Interviewer: The target is a lipocalin-like domain-containing protein from Flavobacteriaceae.

Target sequence: MKHFAIFKKISLLVLFITTFSTFSQENNTDLQLLIGEWKLDMSPQDKTDSNFAMMRIDKINSKTVHGTFYREGVKIQEGRINTQLDVVYVSLISGDNSGSYNTSFYYKNGKLYGSTHAVDRGFLAVWIAEKTK

Starting binder: ETKLEKVERLIKRIEEHSNLEADEPDDRTESRFNRIADVVVILLDEAQASGNEEQIKRAKEFIEALQAASAVREKLNISKALLEFVKEVDAEDQ

Structure prediction before any mutation:
Amino acid sequence: MKHFAIFKKISLLVLFITTFSTFSQENNTDLQLLIGEWKLDMSPQDKTDSNFAMMRIDKINSKTVHGTFYREGVKIQEGRINTQLDVVYVSLISGDNSGSYNTSFYYKNGKLYGSTHAVDRGFLAVWIAEKTK
Amino acid sequence: ETKLEKVERLIKRIEEHSNLEADEPDDRTESRFNRIADVVVILLDEAQASGNEEQIKRAKEFIEALQAASAVREKLNISKALLEFVKEVDAEDQ
């Protein structure tokens, strides 16, 4: 009769281990923080200069990002995410009638820190972004 | 902020904070010229949507002129001519 008590203890331990293992597989960064509308400050060291652009991230599929960059109607053509350094990095391509834009940024403390290379203009923009309310 | 107000503001900031005699803008002045170029791209998009061939031609010329110029004073003169173009477009839409 004593063997039933030992078997129950072993079964409870196995159940605990299996649930813990499943739970620990979800250790990715919270990419849902990227979803939304971001206001890019293109002159972040000058509070008196209203030099803003907009980015909207609509959807994230695994490692891809979808939305608009710069303004409404300018689609993100390709967007990729990498978190291997425990920081969310994003690279994206967009463009308009003035040419192609290559953008990269990272997330830190509720903000995005980025740069945009306007390839055909030969210009590198730097910016800091905050999520709009 | 309207396109007109934005270009006016950017021109004023360039006049106040740049070296107008420089053979090329510093990074912050170049950023302001690129924001002016963004206004031209919007004007081109709108002209294409309306089928206004003269506005399409002029907007493309402004984009090319801003891109080709290097001296601050030359870019500023192009931007001031663009400001007059924005006024003309606004008047036609009324």

Every structure and binding outcome here is computed rather than measured.

Binder Asn34 hydrogen-bonds to target Arg121 and rests on Phe123, while binder Ile42 lies against target Arg71. Could N34L/I42Q cost the binder some grip?

Designer: Yes, the predicted grip loosens, so the start remains our baseline. No reliable bound arrangement emerges, leaving no contacts to explain the loss.

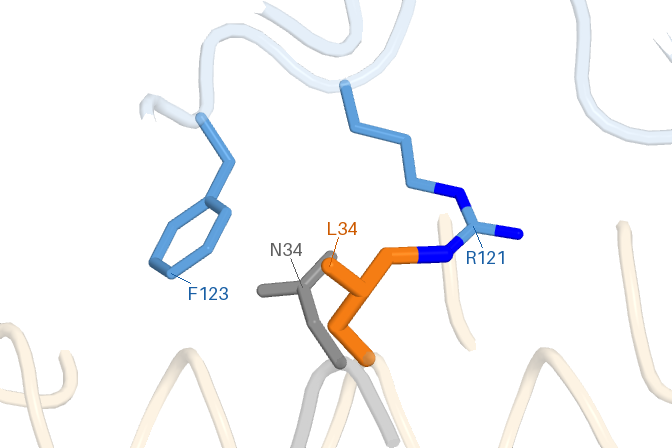
N34L near target Arg121 and Phe123, with the old side chain gray, the new one orange and target residues blue. Each close-up shows one of several predicted models, with close polar atoms joined by dashes; the text goes by what most predictions agree on, which may be fewer bonds.

Interviewer: Binder Val41 sits against target Asp96 and Ser98; binder Gln67 grazes target Asp120 and Arg121. Does V41K/Q67M enhance binding?

Designer: No, it reduces predicted binding. The binder's placement becomes uncertain, and neither replacement can be blamed alone.

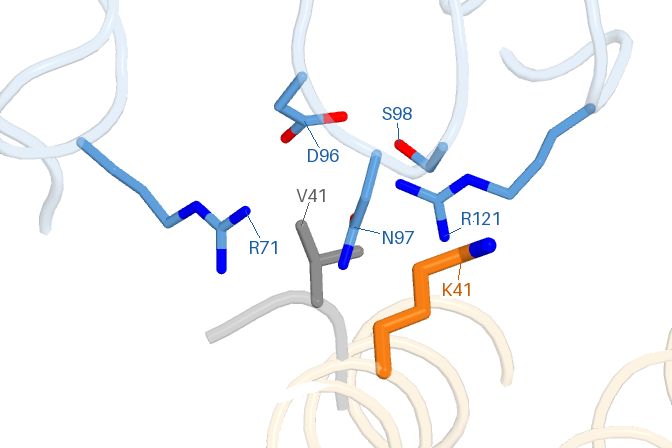
V41K near target Asp96, Asn97 and Ser98.

Interviewer: Real talk, is I42T, at the contact with target Arg71, bad news?

Designer: No, the prediction is neutral, and we keep the baseline. Threonine only brushes that arginine, suggesting close packing there is dispensable.

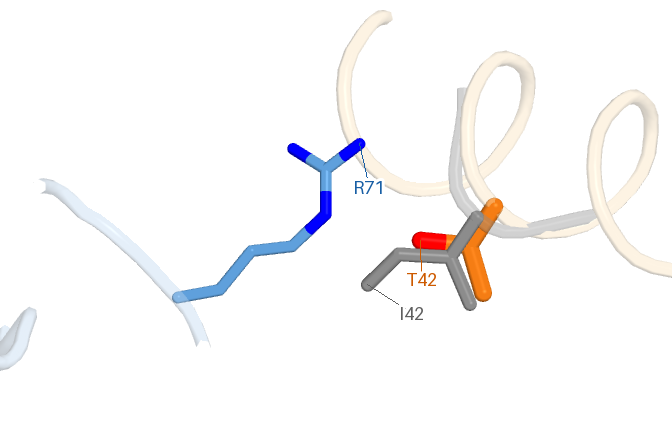
I42T beside target Arg71.

Interviewer: Glu30, in the binder's second helix, leans on target Phe123. Could E30Q loosen the grip?

Designer: No, the modelled grip tightens greatly, and this becomes the baseline. Glutamine keeps the ring contact. Binder Arg35 gains a salt bridge to target Asp49 and a hydrogen bond to the Ser50 backbone, and binder Ile63 meets target Ser98, though some other contacts go. A neutral amide probably tolerates an aromatic neighbor better than a carboxylate, which is costly to shield from water.

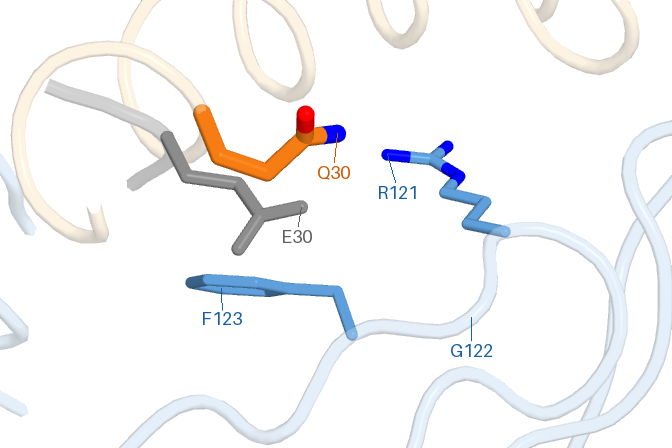
E30Q near target Arg121, Gly122 and Phe123.

Interviewer: Binder Asp38 touches and hydrogen-bonds to target Tyr70 and forms a salt bridge with Arg121. Does D38Y enhance binding?

Designer: No, computed binding falls. Tyrosine lies against target Tyr70 and Asp96 and hydrogen-bonds to Arg71 and Asp96, but that apparently cannot repay the lost charge pairing and Tyr70 hydrogen bond.

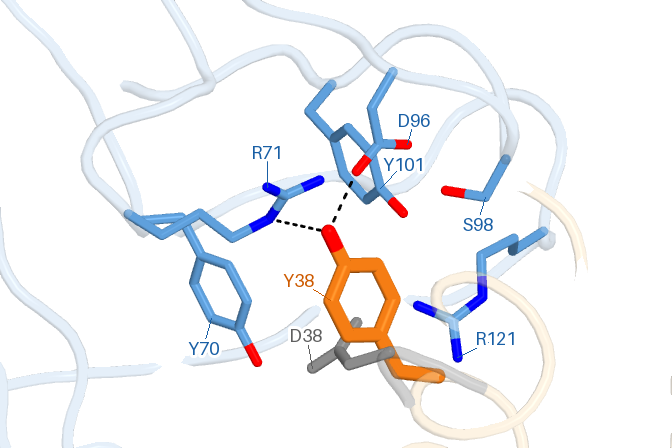
D38Y among target Tyr70, Arg71, Asp96 and Arg121.

Interviewer: Binder Arg13 skims target Thr48. Binder Asn34 touches target Phe123 and bonds through its own backbone to Arg121. Is R13Q/N34Y bad news?

Designer: Yes, predicted binding suffers. The glutamine grazes target Asp49, while the tyrosine keeps the backbone bond and rests on target Arg121 and Phe123. These contacts don't explain the decline.

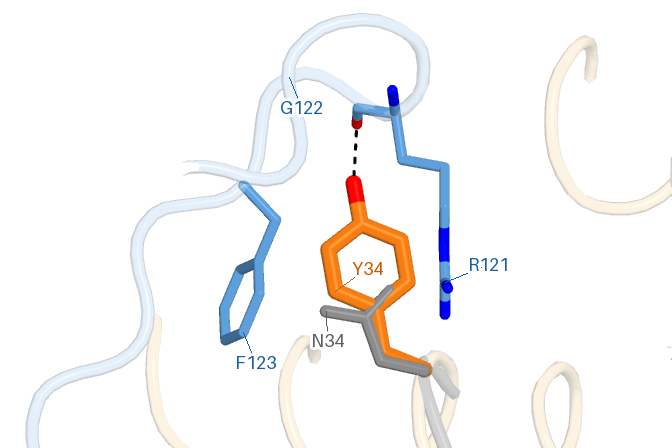
N34Y near target Arg121, Gly122 and Phe123.

Interviewer: Binder Asp27 hardly reaches target Phe123, while binder Gln30 sits against it. Could D27Q/Q30F cost some grip?

Designer: No, the predicted grip tightens, and both replacements join the baseline. Both new side chains lie against target Phe123. Removing another nearby negative charge may help, as may pairing aromatic rings; this variant cannot separate the two.

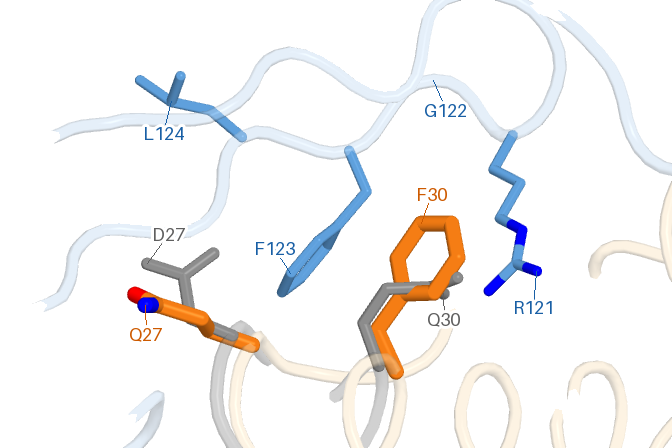
D27Q/Q30F near target Phe123 and Leu124.

Interviewer: Arg13, in the binder's first helix, now brushes target Thr48, Asp49 and Ser50. Does R13K enhance binding?

Designer: No, modelled binding is essentially unaltered, so arginine stays. Lysine makes no lasting target contact, suggesting this position contributes little.

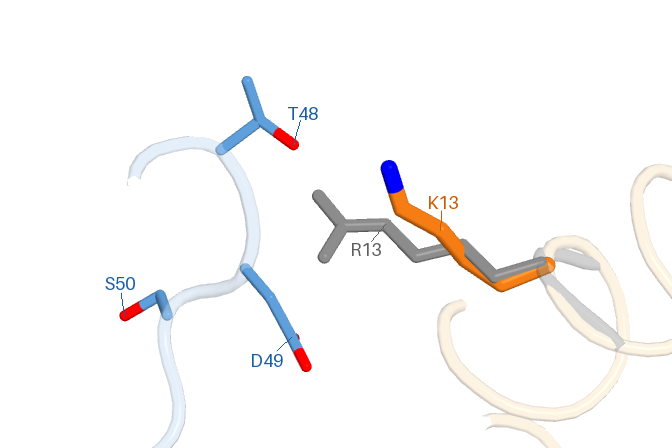
R13K near target Thr48, Asp49 and Ser50.

Interviewer: Ile63, in the binder's third helix, rests on target Ser98. Is I63H bad news?

Designer: Yes, predicted binding suffers badly. Histidine still meets that serine, but binder Val41 loses it, and binder Gln27 loses its packing against target Phe123. A polar ring may fit poorly where an aliphatic side chain sat.

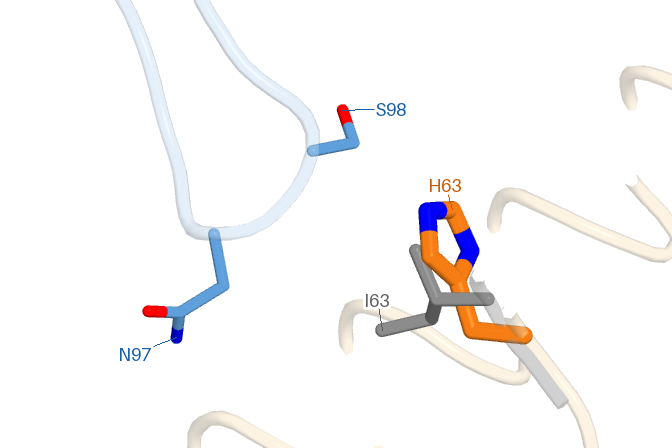
I63H near target Asn97 and Ser98.

Interviewer: Binder Ala37 only just reaches target Arg121. Could A37L weaken the grip?

Designer: No, the computed grip tightens, giving a new baseline. Leucine settles against target Ser98 and Arg121, although binder Ile63 eases off that serine. The larger hydrophobic side chain probably fills space that alanine leaves open.

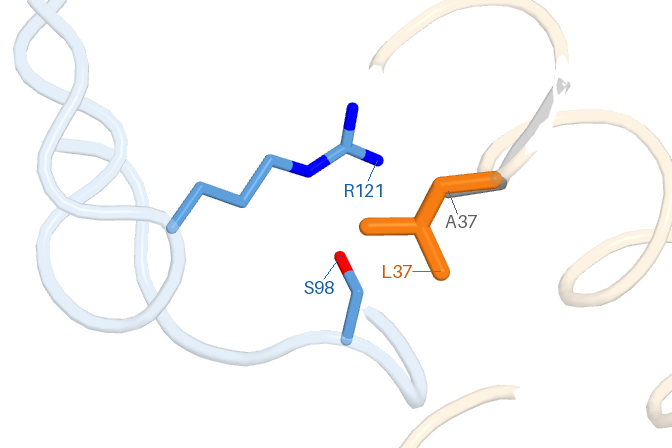
A37L near target Ser98 and Arg121.

Interviewer: Binder Asp38 holds target Tyr70 and Arg121. Binder Asp45 forms a salt bridge with target Arg71 and hydrogen-bonds to Asn97. Does D38E/D45T enhance binding?

Designer: No, it sharply reduces predicted binding. Glutamate keeps both partners, and threonine keeps the hydrogen bond but lacks the salt bridge. Binder Leu37 also slips off target Ser98. The missing charge, glutamate's extra length or both could be responsible.

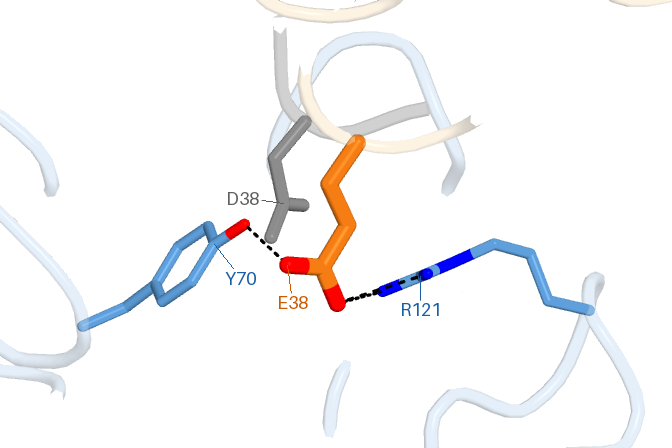
D38E near target Tyr70 and Arg121.

Interviewer: Binder Asn34 bonds to target Arg121 through its own backbone. Real talk, is N34S bad news?

Designer: Yes, binding is expected to suffer. Serine keeps that bond and adds another to the same arginine, but binder Gln27 loses its packing on target Phe123. Asparagine may better support the local fit.

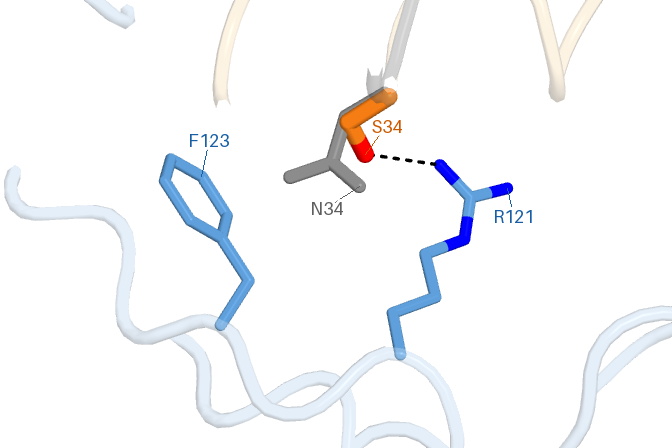
N34S near target Arg121 and Phe123.

Interviewer: Binder Ile63 now only skims target Asn97 and Ser98. Could I63L cost some grip?

Designer: No, the predicted grip stays about as before, and isoleucine remains. Leucine fits against both target residues while binder Leu37 loses its packing on target Ser98, so gain and loss may cancel.

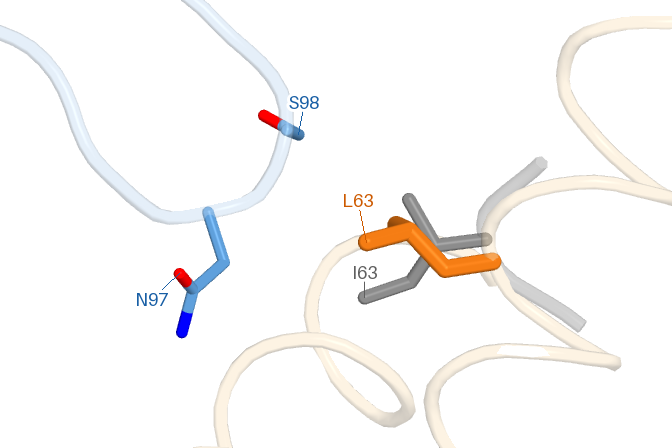
I63L near target Asn97 and Ser98.

Interviewer: Binder Arg28 forms a salt bridge with target Asp46, and binder Phe30 lies on target Phe123. Does R28K/F30Q enhance binding?

Designer: No, computed binding is about the same, so the baseline stands. Lysine preserves the bridge and glutamine the ring contact. That suggests binder position 30 need not be aromatic.

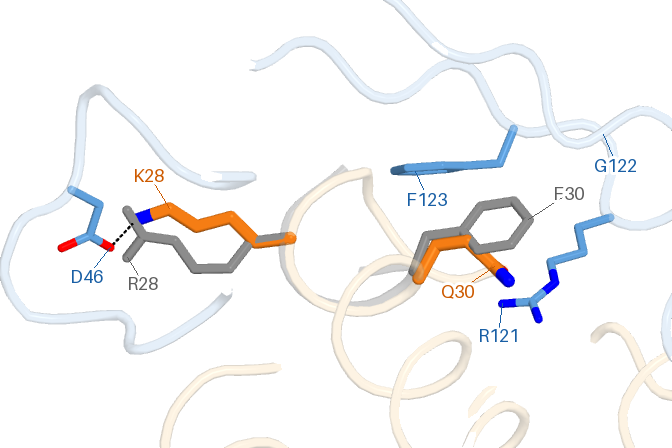
R28K/F30Q with target Asp46 and Phe123.

Interviewer: Binder Asp38 engages target Tyr70 and Arg121, and binder Ile42 meets target Arg71. Is D38G/I42D bad news?

Designer: Yes, predicted binding suffers greatly, with no dependable bound structure to inspect. Glycine removes a salt-bridging side chain and may destabilize the helix, but the new aspartate could also contribute.

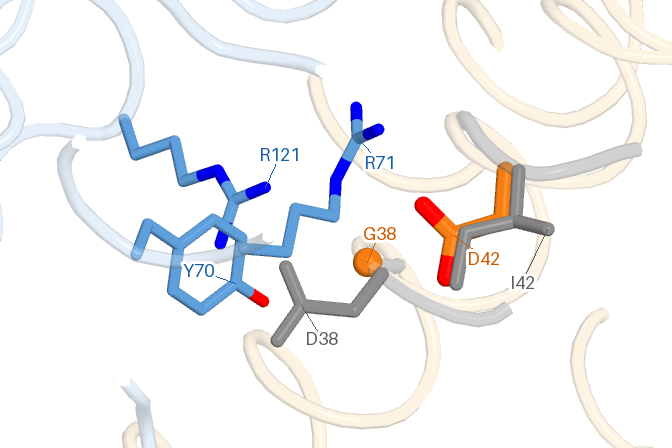
D38G/I42D with target Tyr70, Arg71 and Arg121.

Interviewer: Binder Asn34 has its backbone bond to target Arg121, and binder Ile63 grazes target Asn97 and Ser98. Could N34Q/I63H loosen the grip?

Designer: Yes, the modelled grip loosens greatly. Glutamine adds a hydrogen bond to target Arg121 and presses against it and Phe123; histidine touches and hydrogen-bonds to target Ser98. However, binder Gln27, Ser31 and Leu37 lose contacts. Histidine is a suspect, given its earlier result alone, but it isn't isolated here.

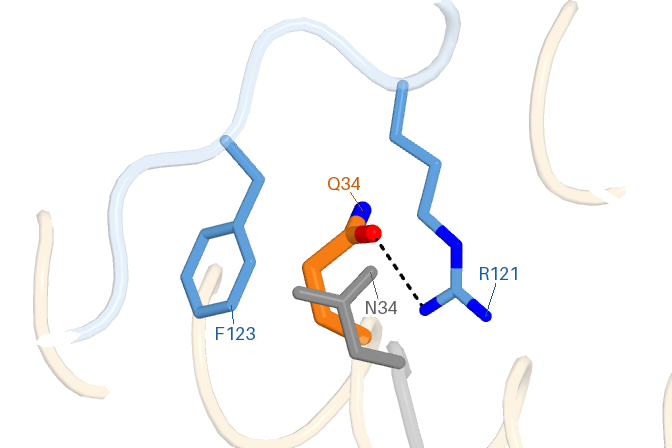
N34Q near target Arg121 and Phe123.

Interviewer: Binder Leu37 spans target Ser98 and Arg121, and binder Ile42 leans on target Arg71. Does L37R/I42V enhance binding?

Designer: No, predicted binding drops steeply. Both positions keep their partners, but the new arginine puts positive charge close to target Arg121. Repulsion is plausible, though valine's share is unknown.

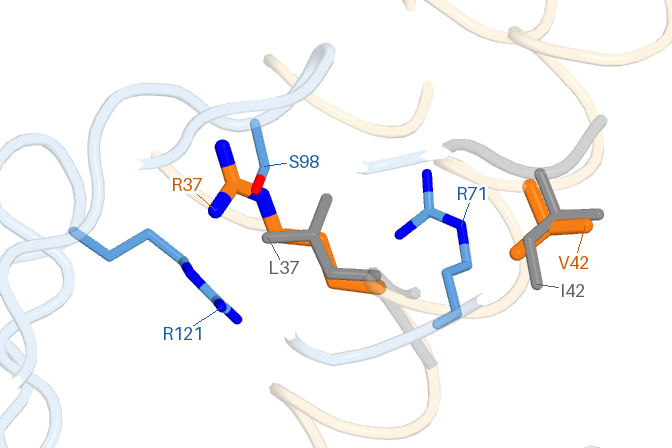
L37R/I42V with target Arg71, Ser98 and Arg121.

Interviewer: Binder His17 has no persistent contact with the target. Is H17E bad news?

Designer: No, the predicted news is neutral, and histidine stays. Glutamate makes no lasting contact either, probably because this position lies outside the interface.

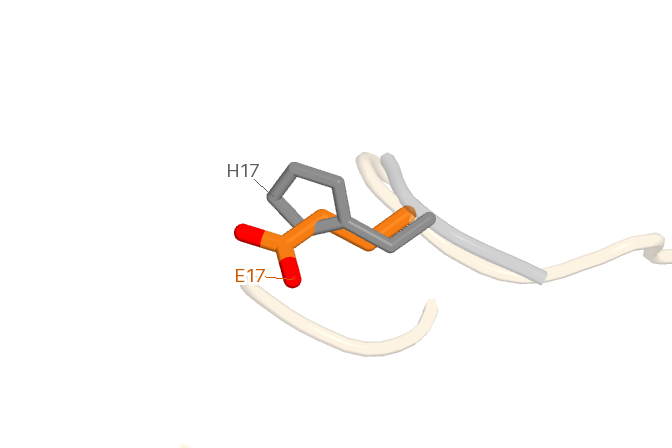
H17E, with no target residue close enough to draw.

Interviewer: Binder Gln48 hydrogen-bonds to target Asn97. Could Q48I cost some grip?

Designer: Yes, the computed grip loosens. Isoleucine merely brushes that asparagine, and its side chain cannot hydrogen-bond. Binder Ser31 also loses its bond to target Asn51. Contacts gained elsewhere apparently don't compensate.

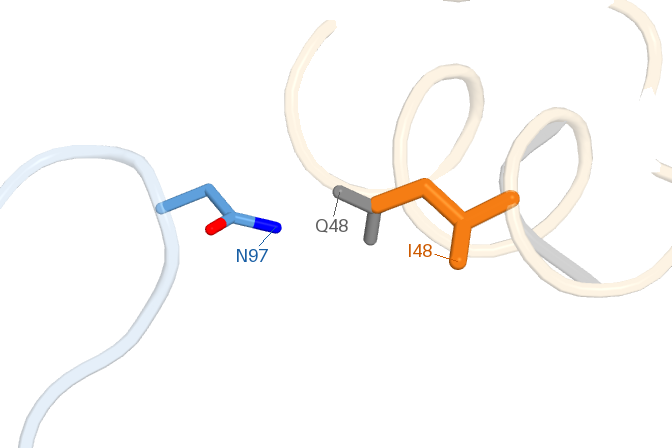
Q48I beside target Asn97.

Interviewer: Which design comes out best overall?

Designer: The one carrying D27Q/E30F/A37L relative to the start. It is predicted to bind far better, with a confidently modelled interface.

Final binder: ETKLEKVERLIKRIEEHSNLEADEPDQRTFSRFNRILDVVVILLDEAQASGNEEQIKRAKEFIEALQAASAVREKLNISKALLEFVKEVDAEDQ

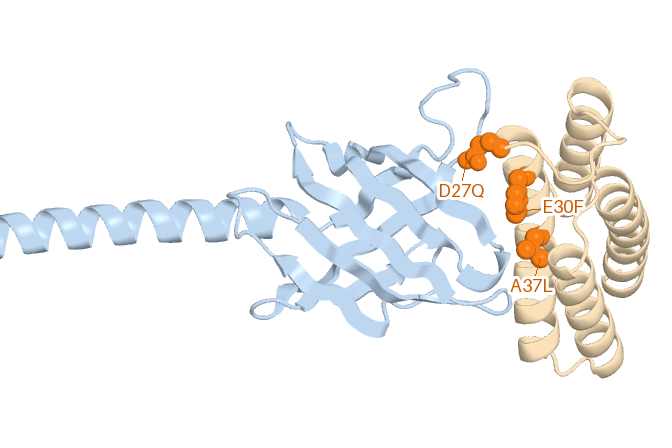
The final complex, with the target pale blue, the binder pale orange and the D27Q/E30F/A37L side chains as orange spheres.

Interviewer: So what does this target want from a binder?

Designer: The predictions favor an interface carried by the binder's second helix. Against target Phe123, they favor uncharged side chains: glutamine at binder position 27, and phenylalanine or glutamine at 30. Hydrophobic packing comes from binder Leu37 against target Ser98 and Arg121, binder Val41 against target Asp96 and Ser98, and binder Leu44 against target Asn97. Binder position 42 accepts isoleucine or threonine, and 63 isoleucine or leucine.

The favored design also pairs opposite charges: binder Arg28 and Arg35 with target Asp46 and Asp49, and binder Asp38 and Asp45 with target Arg121 and Arg71, respectively. Hydrogen bonds link binder Ser31, Asp38 and Gln48 to target Asn51, Tyr70 and Asn97, in that order. Asparagine remains the preferred choice at binder position 34.

On the binder, the predictions argue against glutamate at 30, serine at 34, tyrosine at 38, isoleucine at 48 and histidine at 63, and, less certainly, against positive charge at 37. They favor matching each side chain to its neighbors' charge and shape over simply adding contacts.